Single and combined edits to a nanobody against 5-hydroxyisourate hydrolase

The target was bacterial 5-hydroxyisourate hydrolase: MSLSTHVLDSARGRPAAGVPVRLESRKQDGWVPVAEATTDDDGRVREFVTDGPPEGVHRLVFDTETYFAGTRAFYPEVVVTFQITDAAEHHHVPLLLSPFAYSTYRGS

The starting nanobody, numbered sequentially along its chain, was: EVQLLESGGGLVQPGGSLRLSCAASGFKDNRLRQSWVRQAPGKGPEWVSGIRNFRGSIYYADSVKGRFTISRDNSKNTLYLQMNSLRAEDTAVYYCARSRVLIIGDAGGFEYRGQGTLVTVSS

A model of the two together, with the target as the first chain:
């Protein structure tokens, strides 16, 4: 199916446009880059790969330093590691982001 | 109206070099990733290299690593591919392409693609 994300700037209450995000897959000899994109005006990457990533462990790496350039912030990047056990499902991995905090959850 | 126009192709001997250019105009979305894709005669398209428009990673297909260099000139809105140590198997039509998502190794799914420029590597 597909893998998507949505970044909300929770300090501003608005979508976080312009956040570079990389998808990596775990292999025996480390992490392998698979795809990358930048969040759109709605703060979204709607699909990272055609047909979604396979079963296994993956991570999204959010370049929050680029997003927060010129603002005092604690996280130069945010890495969200997750496991796909059913590659036929859609997976949504959102980020609620502020300068000194973040949270994530499995969305729908 | 958006446009991508490749140039710099030609006939070159094995071991030679060429520099391809891709001039872009009309694009408003600076978040698009840029790629080079090639298609050899009678074969399917092959992804060659990709770059993020600003402050980003550069990726290469294994078949061209160490021989090809992708780069940009932001002042001219132009993408380049420096091709060194050319081999007969590099013979192809080369296209520049843009998309919101860069999928490493995937030559399909580009939102925009130019008309291409022919590179022939032959004795």
């Amino acid at each position: 199916m597909s893998l998507s994300t949505h970044v909300l700037d929770s300090a501003r209450g608005r979508p976080a446009a312009g956040v570079p995000v990389r998808l990596e897959s775990r292999k025996q000899d480390g992490w392998v880059p698979v795809a990358e994109a930048t969040t759109d005006d709605d703060g979204r990457v709607r699909e990272f790969v055609t047909d979604g990533p396979p079963e296994g462990v993956h991570r999204l790496v959010f370049d929050t330093e680029t997003y927060f350039a010129g603002t005092r912030a604690f996280y130069p990047e945010v890495v969200v590691t997750f496991q796909i056990t059913d590659a036929a499902e859609h997976h949504h991995v959102p980020l609620l982001l502020s300068p000194f905090a973040y949270s994530t959850y499995r969305g729908s | 109206e958006v446009q991508l126009l490749e140039s710099g192709g030609g006939l070159v001997q094995p071991g030679g070099s060429l520099r391809l250019s891709c001039a872009a105009s009309g694009f408003k979305d600076n978040r698009l990733r840029q790629s080079w894709v090639r298609q050899a005669p009678g074969k399917g398209p092959e992804w060659v290299s990709g770059i993020r428009n600003f402050r980003g990673s550069i990726y290469y297909a294994d078949s061209v690593k160490g021989r090809f260099t992708i780069s940009r000139d932001n002042s001219k809105n132009t993408l380049y591919l420096q091709m060194n140590s050319l081999r007969a198997e590099d013979t192809a039509v080369y296209y520049c392409a843009r998309s919101r998502v860069l999928i490493i190794g995937d030559a399909g799914g580009f939102e925009y693609r130019g008309q291409g420029t022919l590179v022939t590597v032959s004795s």

Every structure and every effect on binding described here was predicted by computation, not measured.

The first step was Arg31Thr in the binder's CDR1, where the arginine lay against target Thr38 and formed a salt bridge with target Asp41. The edit probably impaired binding, so the starting design remained the incumbent, the best design so far. Threonine still reached Thr38, but the bridge was gone, binder Tyr59 lost its contacts with target Glu36, and binder Leu102 stopped packing there. The arginine may have been steadying this design's pose beyond its own site.

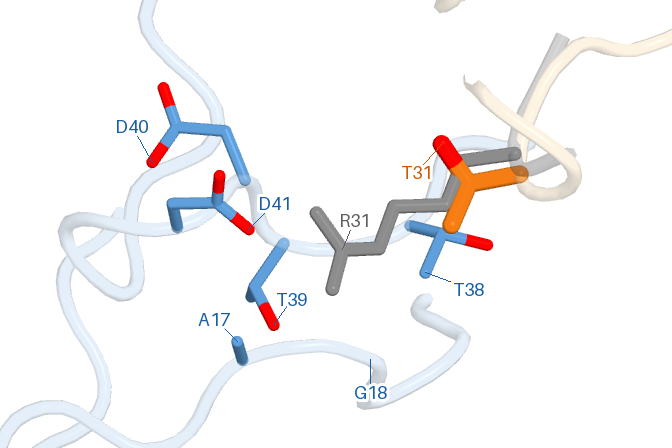
Arg31Thr, with the old side chain in gray, the new one in orange and target residues, including Thr38 and Asp41, in blue. These views use one predicted model apiece and draw its polar contacts as dashes; the description keeps to bonds found in a majority of the models.

Arg31Lys put a different positive side chain at the same site by target Thr38 and Asp41. Given this edit, the variant was expected to fall far short of the incumbent in binding. No reliable pose emerged, so there were no contacts to read, but charge alone apparently could not stand in for arginine in this background.

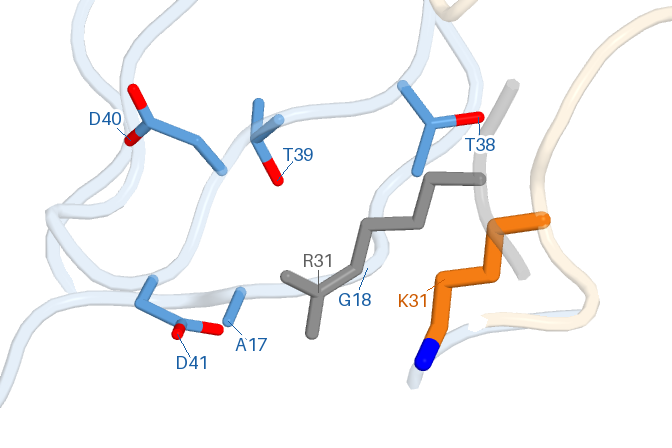
Arg31Lys beside target Thr38, Asp40 and Asp41.

Arg31Pro then exchanged that bridging arginine for a ring closed onto the backbone. With proline, the binder was expected to bind much less tightly, and again it could not be placed with confidence. Proline restricts the main chain and may have distorted CDR1, although lysine had fared badly without any such restriction.

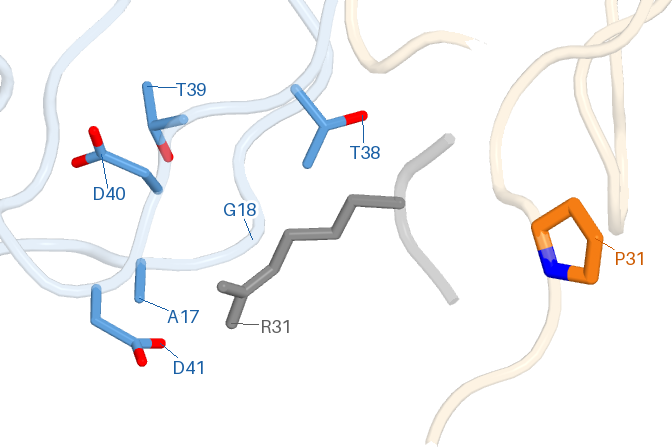
Arg31Pro, laid onto the earlier design's pose, near target Thr38 and Asp41.

Ile104Trp moved to CDR3, where the isoleucine rested on target Pro33 and Val34 and shared a main-chain hydrogen bond with Val34. For this variant, the predicted strength of binding shrank sharply. Its position on the target was uncertain. A plausible reading was that the large indole was hard to accommodate where the two backbones ran so close together.

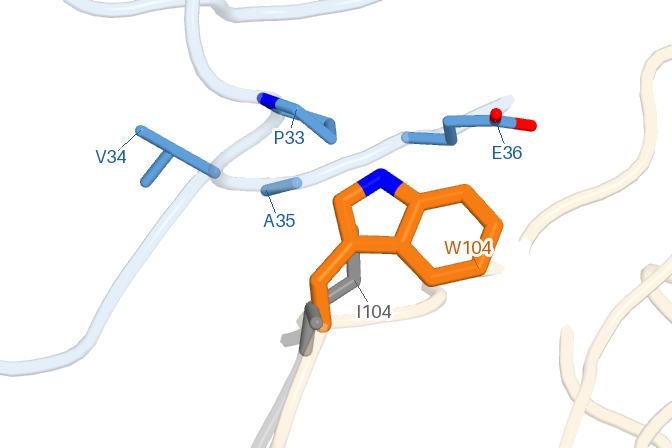
Ile104Trp alongside target Pro33, Val34, Ala35 and Glu36.

Leu32Tyr changed a CDR1 residue that had no persistent contact with the target. The computed affinity far exceeded that of the incumbent, and the variant took its place. Tyrosine made no lasting contact either, so the contacts did not explain the gain. It may have supported the loop from within, positioning its binder neighbours Arg31 and Arg33.

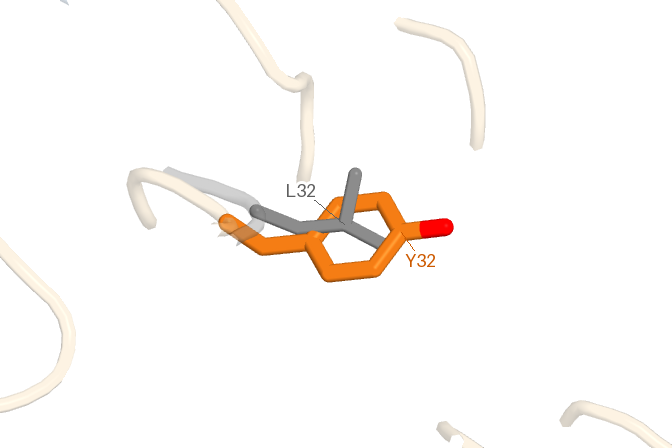
Leu32Tyr, with no target residue near enough to be drawn.

With Tyr32 carried forward, Ser99Ala removed a hydroxyl at the base of CDR3, from a residue with no steady hold on the target. Predicted binding was essentially preserved, and the incumbent stayed. Alanine likewise kept out of the interface, and the hydroxyl seemed to matter little.

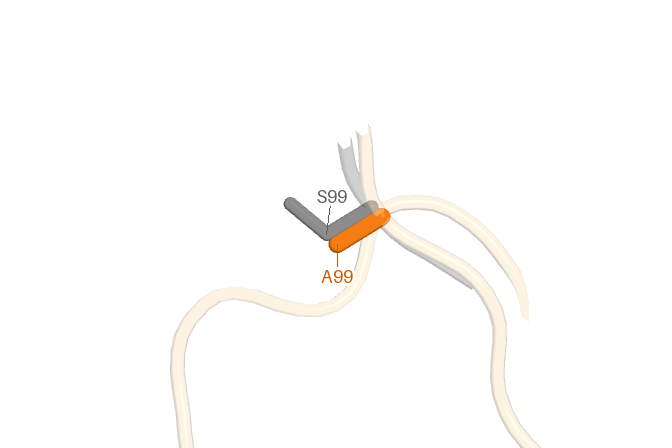
Ser99Ala, with no target residue in drawing range.

The next step combined Arg31Leu, Arg33Asn and Val101Ala. Binder Arg31 had bridged to target Asp41, and binder Val101 had sat against target Ala37 and Phe48. Binder Arg33 had lain across target Glu36 and Ala37, with a salt bridge to the glutamate and hydrogen bonds to the Ala37 backbone and target Thr38. Together the edits probably impaired binding severely, and they were dropped. No dependable pose was found. Removing so many polar and nonpolar contacts at once could account for that, but no single edit could be blamed.

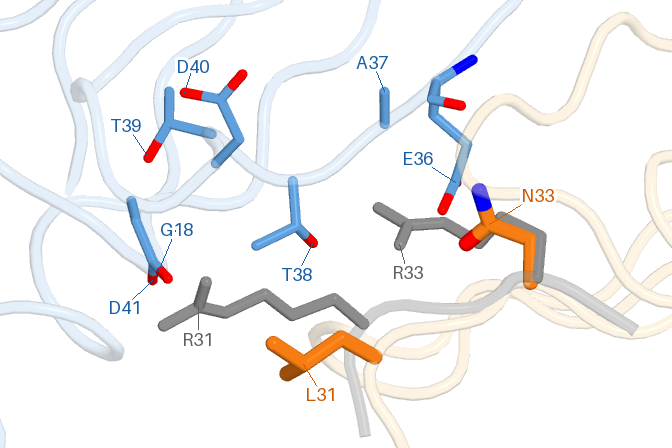
Arg31Leu and Arg33Asn, laid onto the earlier design's pose, with target Glu36, Ala37, Thr38 and Asp41.

Arg52Gly and Ile58Pro in CDR2 came next, together with Ser99Ala. Of the old residues only Arg52 had engaged the target consistently, leaning on its Pro20 and pairing with its Asp63. Given these edits, the variant was expected to surpass the incumbent in binding, and all three were kept. Gly52 merely grazed target Glu36, but its binder neighbours gained contacts: the Asn53 backbone hydrogen-bonded to Glu36, and Phe54 settled on Pro20. Binder Arg33 also packed against target Thr38, while binder Leu102 lost its packing on Glu36. Removing the long side chain may have let CDR2 approach more closely, though Pro58 could also have shaped the loop. Ser99Ala alone had made little difference.

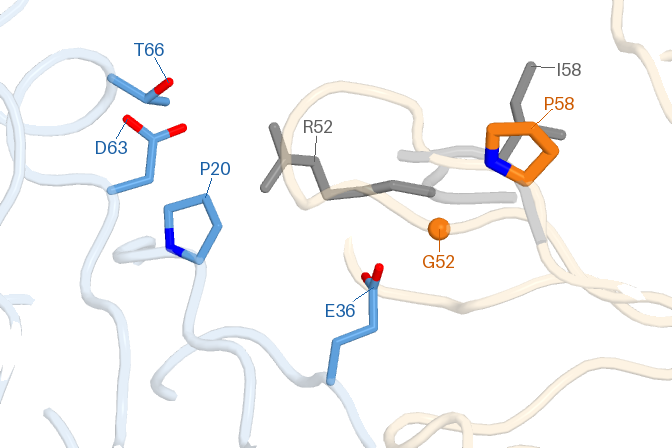
Arg52Gly and Ile58Pro with target Pro20, Glu36, Asp63 and Thr66.

Arg33Thr shortened the CDR1 residue that stretched over target Glu36, Ala37 and Thr38, making a salt bridge and hydrogen bonds. With threonine, the binder was expected to bind more tightly, and this became the incumbent. Thr33 only brushed Glu36, but binder Asn53 now rested on target Pro20 and hydrogen-bonded to Thr38. For all its contacts, the arginine had perhaps occupied space that the altered CDR2 could use to better effect.

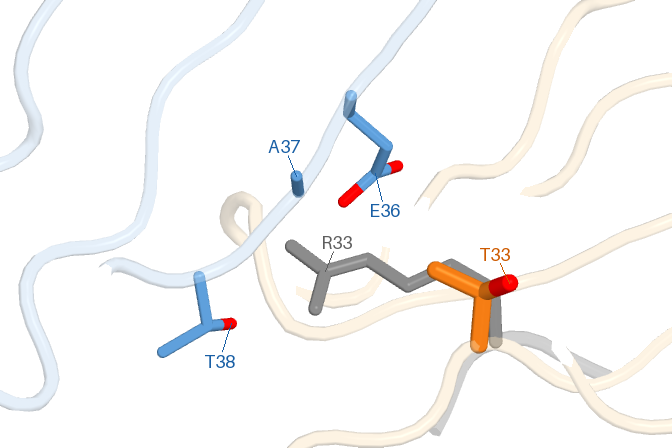
Arg33Thr facing target Glu36, Ala37 and Thr38.

Val101Tyr, Leu102Asp and Asp106Asn were then made together in CDR3. The valine had touched target Ala37 and Phe48, the leucine had paired its backbone with that of target Glu36, and the aspartate had just reached target Thr50. For this variant, the modelled strength of binding fell steeply. Yet Tyr101 kept the valine's partners and added target Glu47, Asp102 kept the backbone bond, and Asn106 gave up only a marginal contact. Placing a carboxylate near the acidic Glu36 was one possible cause, but the edits were not separated.

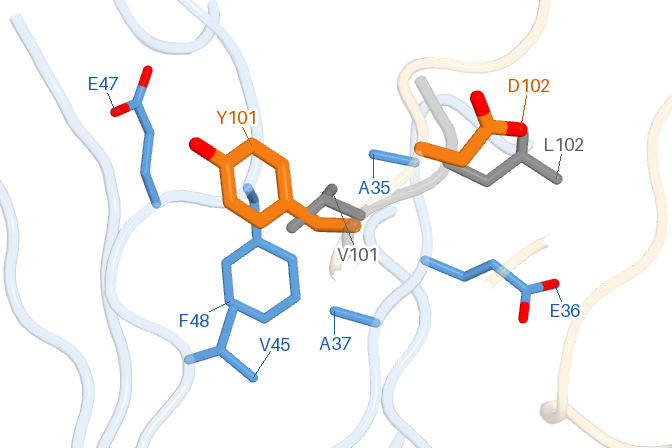
Val101Tyr and Leu102Asp near target Glu36, Ala37, Glu47 and Phe48.

Gly52Lys put a long, positive side chain back where the glycine only skimmed target Glu36. The predicted affinity trailed that of the incumbent by a wide margin. Lysine lay against Glu36 and formed a salt bridge with it, but binder Asn53 lost its backbone bond to that residue, along with its contacts with target Pro20 and Thr38. This supported the idea that position 52 needed to be small for the loop to seat, and that a new ion pair could not make up for displacing it.

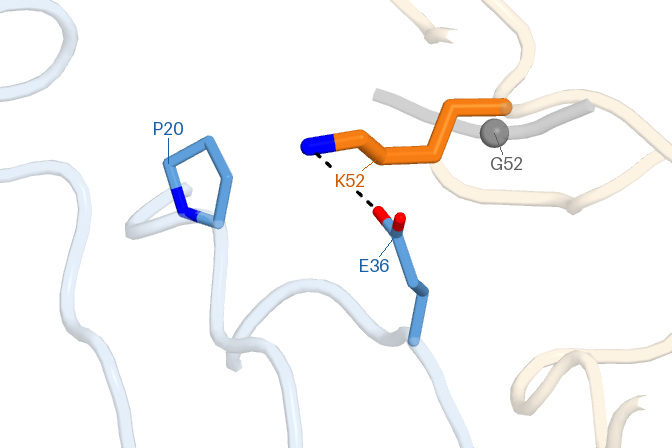
Gly52Lys with target Pro20 and Glu36.

Arg31Thr returned alongside Ser57Asn and Tyr59Gln. The arginine had bridged to target Asp41, and the serine had lightly touched target Arg22 and Glu36. The tyrosine had hydrogen-bonded to both of those while lying against Glu36 and target Pro33. Binding under these edits was predicted to be impaired. Thr31 kept only target Thr38, Asn57 stayed peripheral, and Gln59 scarcely reached Arg22 and Pro33, although binder Leu102 regained its packing on Glu36. Loss of the tyrosine's ring and hydroxyl seemed a likely contributor, but its share could not be isolated.

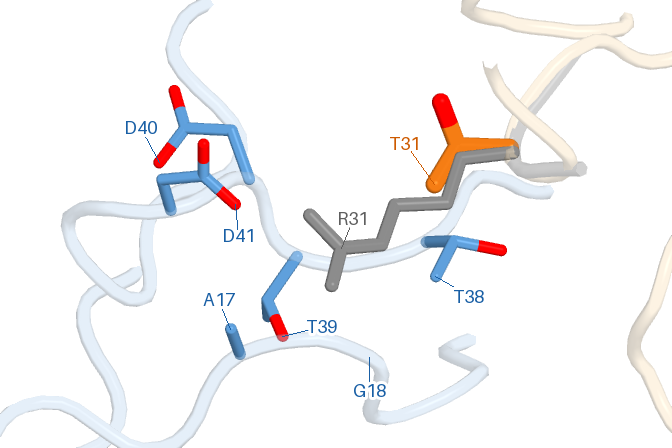
Arg31Thr near target Thr38, Thr39, Asp40 and Asp41.

Asn53Leu altered the CDR2 residue that touched target Pro20, hydrogen-bonded to target Thr38 and bonded through its backbone to target Glu36. The edit probably made little difference to binding and was not adopted. Leucine kept the backbone bond and packed against Thr38 in place of the other contacts. The main chain thus appeared to matter more here than the polarity of the side chain.

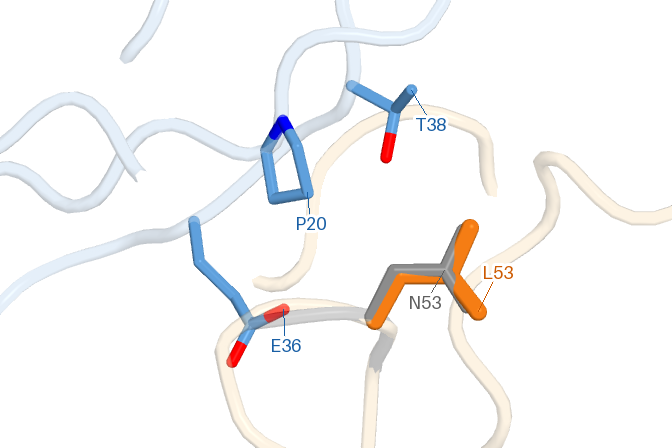
Asn53Leu among target Pro20, Glu36 and Thr38.

Arg31Gly removed altogether the side chain that met target Thr38 and Asp41. Given glycine, the variant was expected to roughly equal the incumbent in binding, and the incumbent was retained. Only a faint contact with Thr38 remained, so the salt bridge looked dispensable in this design. The edits adopted since the start may have reduced the reliance on it, or glycine may have suited the loop in a way that threonine, lysine and proline had not.

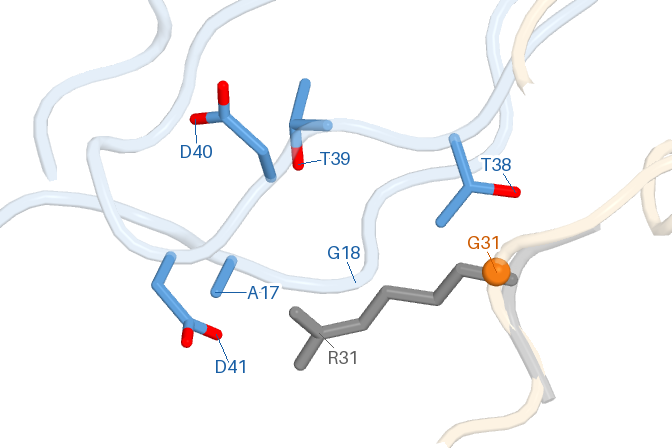
Arg31Gly opposite target Thr38 and Asp41.

Ile104Trp was tried again on the current incumbent, whose isoleucine still lay on target Pro33 and Val34. With tryptophan, the binder was expected to bind less tightly. This time there was a pose to inspect: the backbone bond and packing with Val34 survived, while the packing on Pro33 did not. In CDR2, Phe54 came away from target Glu36, and Tyr59 lost its hydrogen bond to target Arg22. The bulky ring seemed to disturb the fit well beyond its own site.

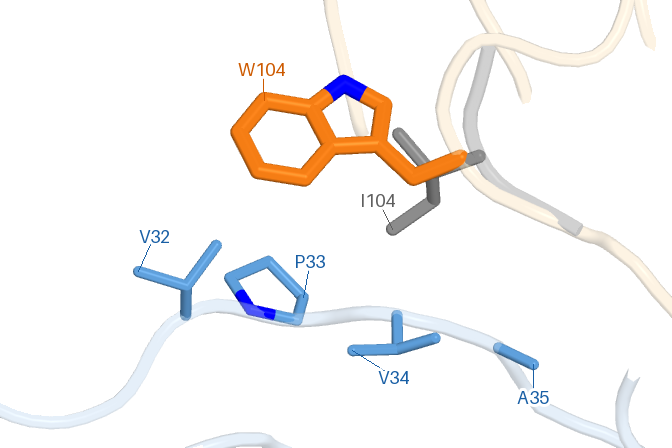
Ile104Trp with target Val32, Pro33, Val34 and Ala35.

Ile104Val trimmed one carbon from the same side chain over target Pro33 and Val34. For this variant, the computed strength of binding persisted at about the same level, and isoleucine stayed. Valine held both contacts with Val34 but no longer packed on Pro33. Since tryptophan had lost that contact too, its penalty more likely came from its size.

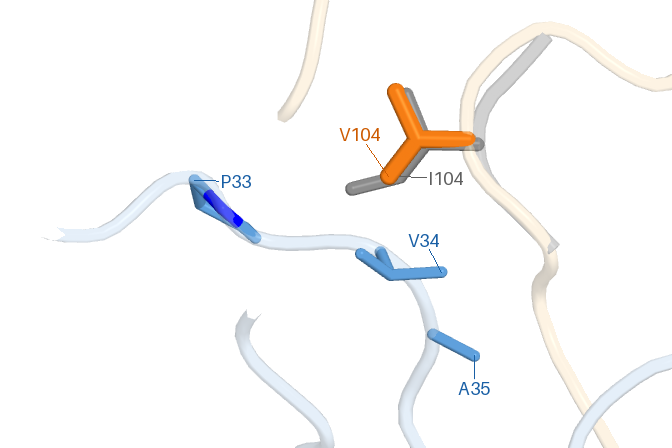
Ile104Val beside target Pro33, Val34 and Ala35.

Another step joined Phe54Leu, Arg55Tyr and Ile103Asn. The phenylalanine had nestled among target Pro20, Val21, Arg22, Glu36, Val61 and Asp63, with its backbone bonded to Glu36. The arginine had paired with target Glu77, and the isoleucine had rested on target Val49. The affinity expected from these edits trailed that of the incumbent. Leu54 made no stable contact, Tyr55 lay on target Thr66, and Asn103 made only glancing contacts. Binder Asn53 lost its backbone bond to Glu36, and binder Tyr59 lost its packing there and its bond to Arg22. CDR2 seemed to have come partly unseated, though any of the three edits could have contributed to the outcome.

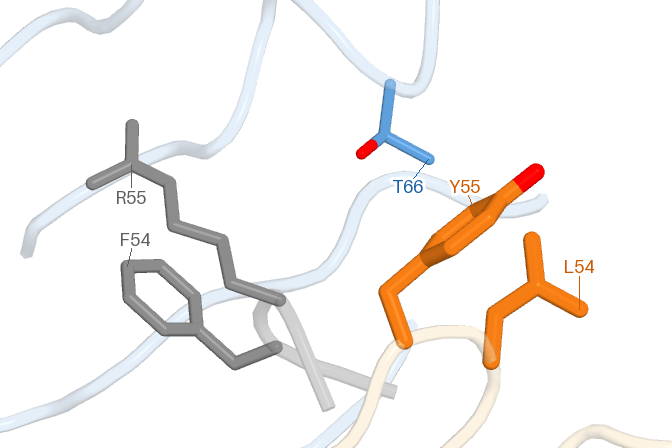
Phe54Leu and Arg55Tyr near target Thr66, with the old binder laid onto the new pose.

Val101Arg introduced a charge where the CDR3 valine met target Ala37 and Phe48. Modelled binding was more or less preserved, so the incumbent stood. Arginine lay along target Glu47, formed a salt bridge with it, and hydrogen-bonded to its backbone and to target Thr50. These polar contacts apparently made up for the lost hydrophobic packing without improving on it.

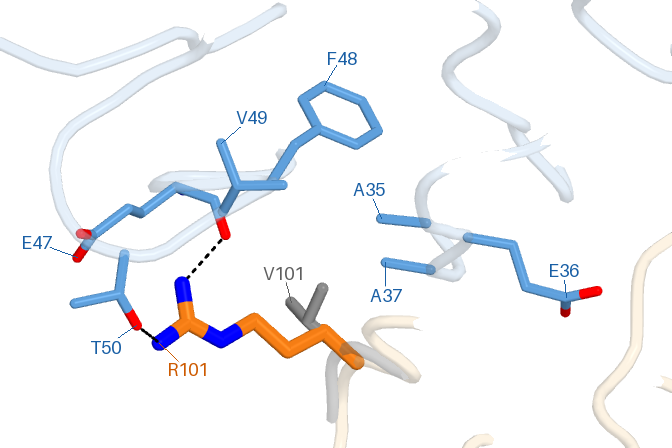
Val101Arg with target Ala37, Glu47, Phe48 and Thr50.

Phe54Val changed only the CDR2 ring that spanned the target surface from Pro20 and Arg22 to Val61 and Asp63. The edit probably impaired binding and was not kept. Valine reached just Pro20, and binder Asn53 lost both its packing there and its backbone bond to target Glu36. Binder Arg55 traded its salt bridge with target Glu77 for a hydrogen bond to target Thr66. As with leucine, a smaller aliphatic group seemed unable to cover the patch and hold the loop in place.

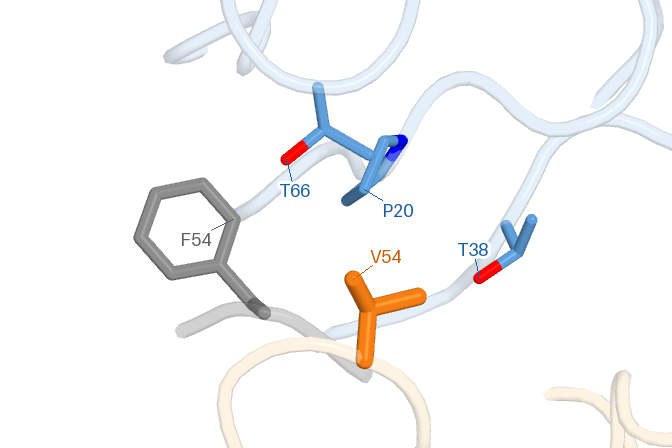
Phe54Val with target Pro20, Thr38 and Thr66, the old binder laid onto the new pose.

The best design overall carried Leu32Tyr, Arg33Thr, Arg52Gly, Ile58Pro and Ser99Ala, and was predicted to bind far better than the start. Its sequence was: EVQLLESGGGLVQPGGSLRLSCAASGFKDNRYTQSWVRQAPGKGPEWVSGIGNFRGSPYYADSVKGRFTISRDNSKNTLYLQMNSLRAEDTAVYYCARARVLIIGDAGGFEYRGQGTLVTVSS

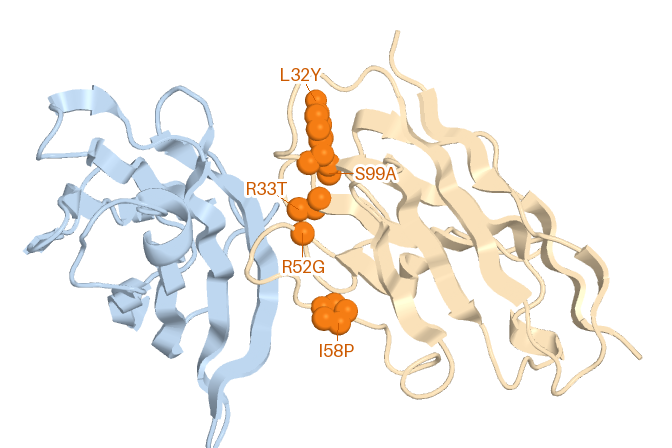
The whole final complex, with the target in pale blue, the binder in pale orange and the side chains that differ from the start as orange spheres.

In this confidently modelled complex, the binder held the target strand from Pro33 to Thr38 chiefly with two loops. CDR3 paired its backbone at Leu102 and Ile104 with target Glu36 and Val34, while its Ile103 covered target Val49. The predictions favored a modest branched side chain at binder position 104, isoleucine or valine, and accepted either valine's packing or arginine's polar contacts at 101.

In CDR2 they favored the aromatic Phe54 on the patch around target Pro20, with glycine at 52 apparently letting the backbone of 53 and 54 reach target Glu36. Position 53 took asparagine or leucine. Binder Tyr59 and Arg55 added polar contacts and looked worth keeping, although they were only changed in combinations. In CDR1, tyrosine was strongly preferred to leucine at 32 despite making no steady contact, and threonine was preferred to arginine at 33. Arginine was the safest choice at 31, though glycine matched it in the best design.

The predictions argued against tryptophan at binder position 104, a long basic residue at 52, a smaller aliphatic one at 54 and, less certainly, an acid at 102. On the whole they favored a close fit of backbone and aromatic rings around target Glu36 over additional salt bridges.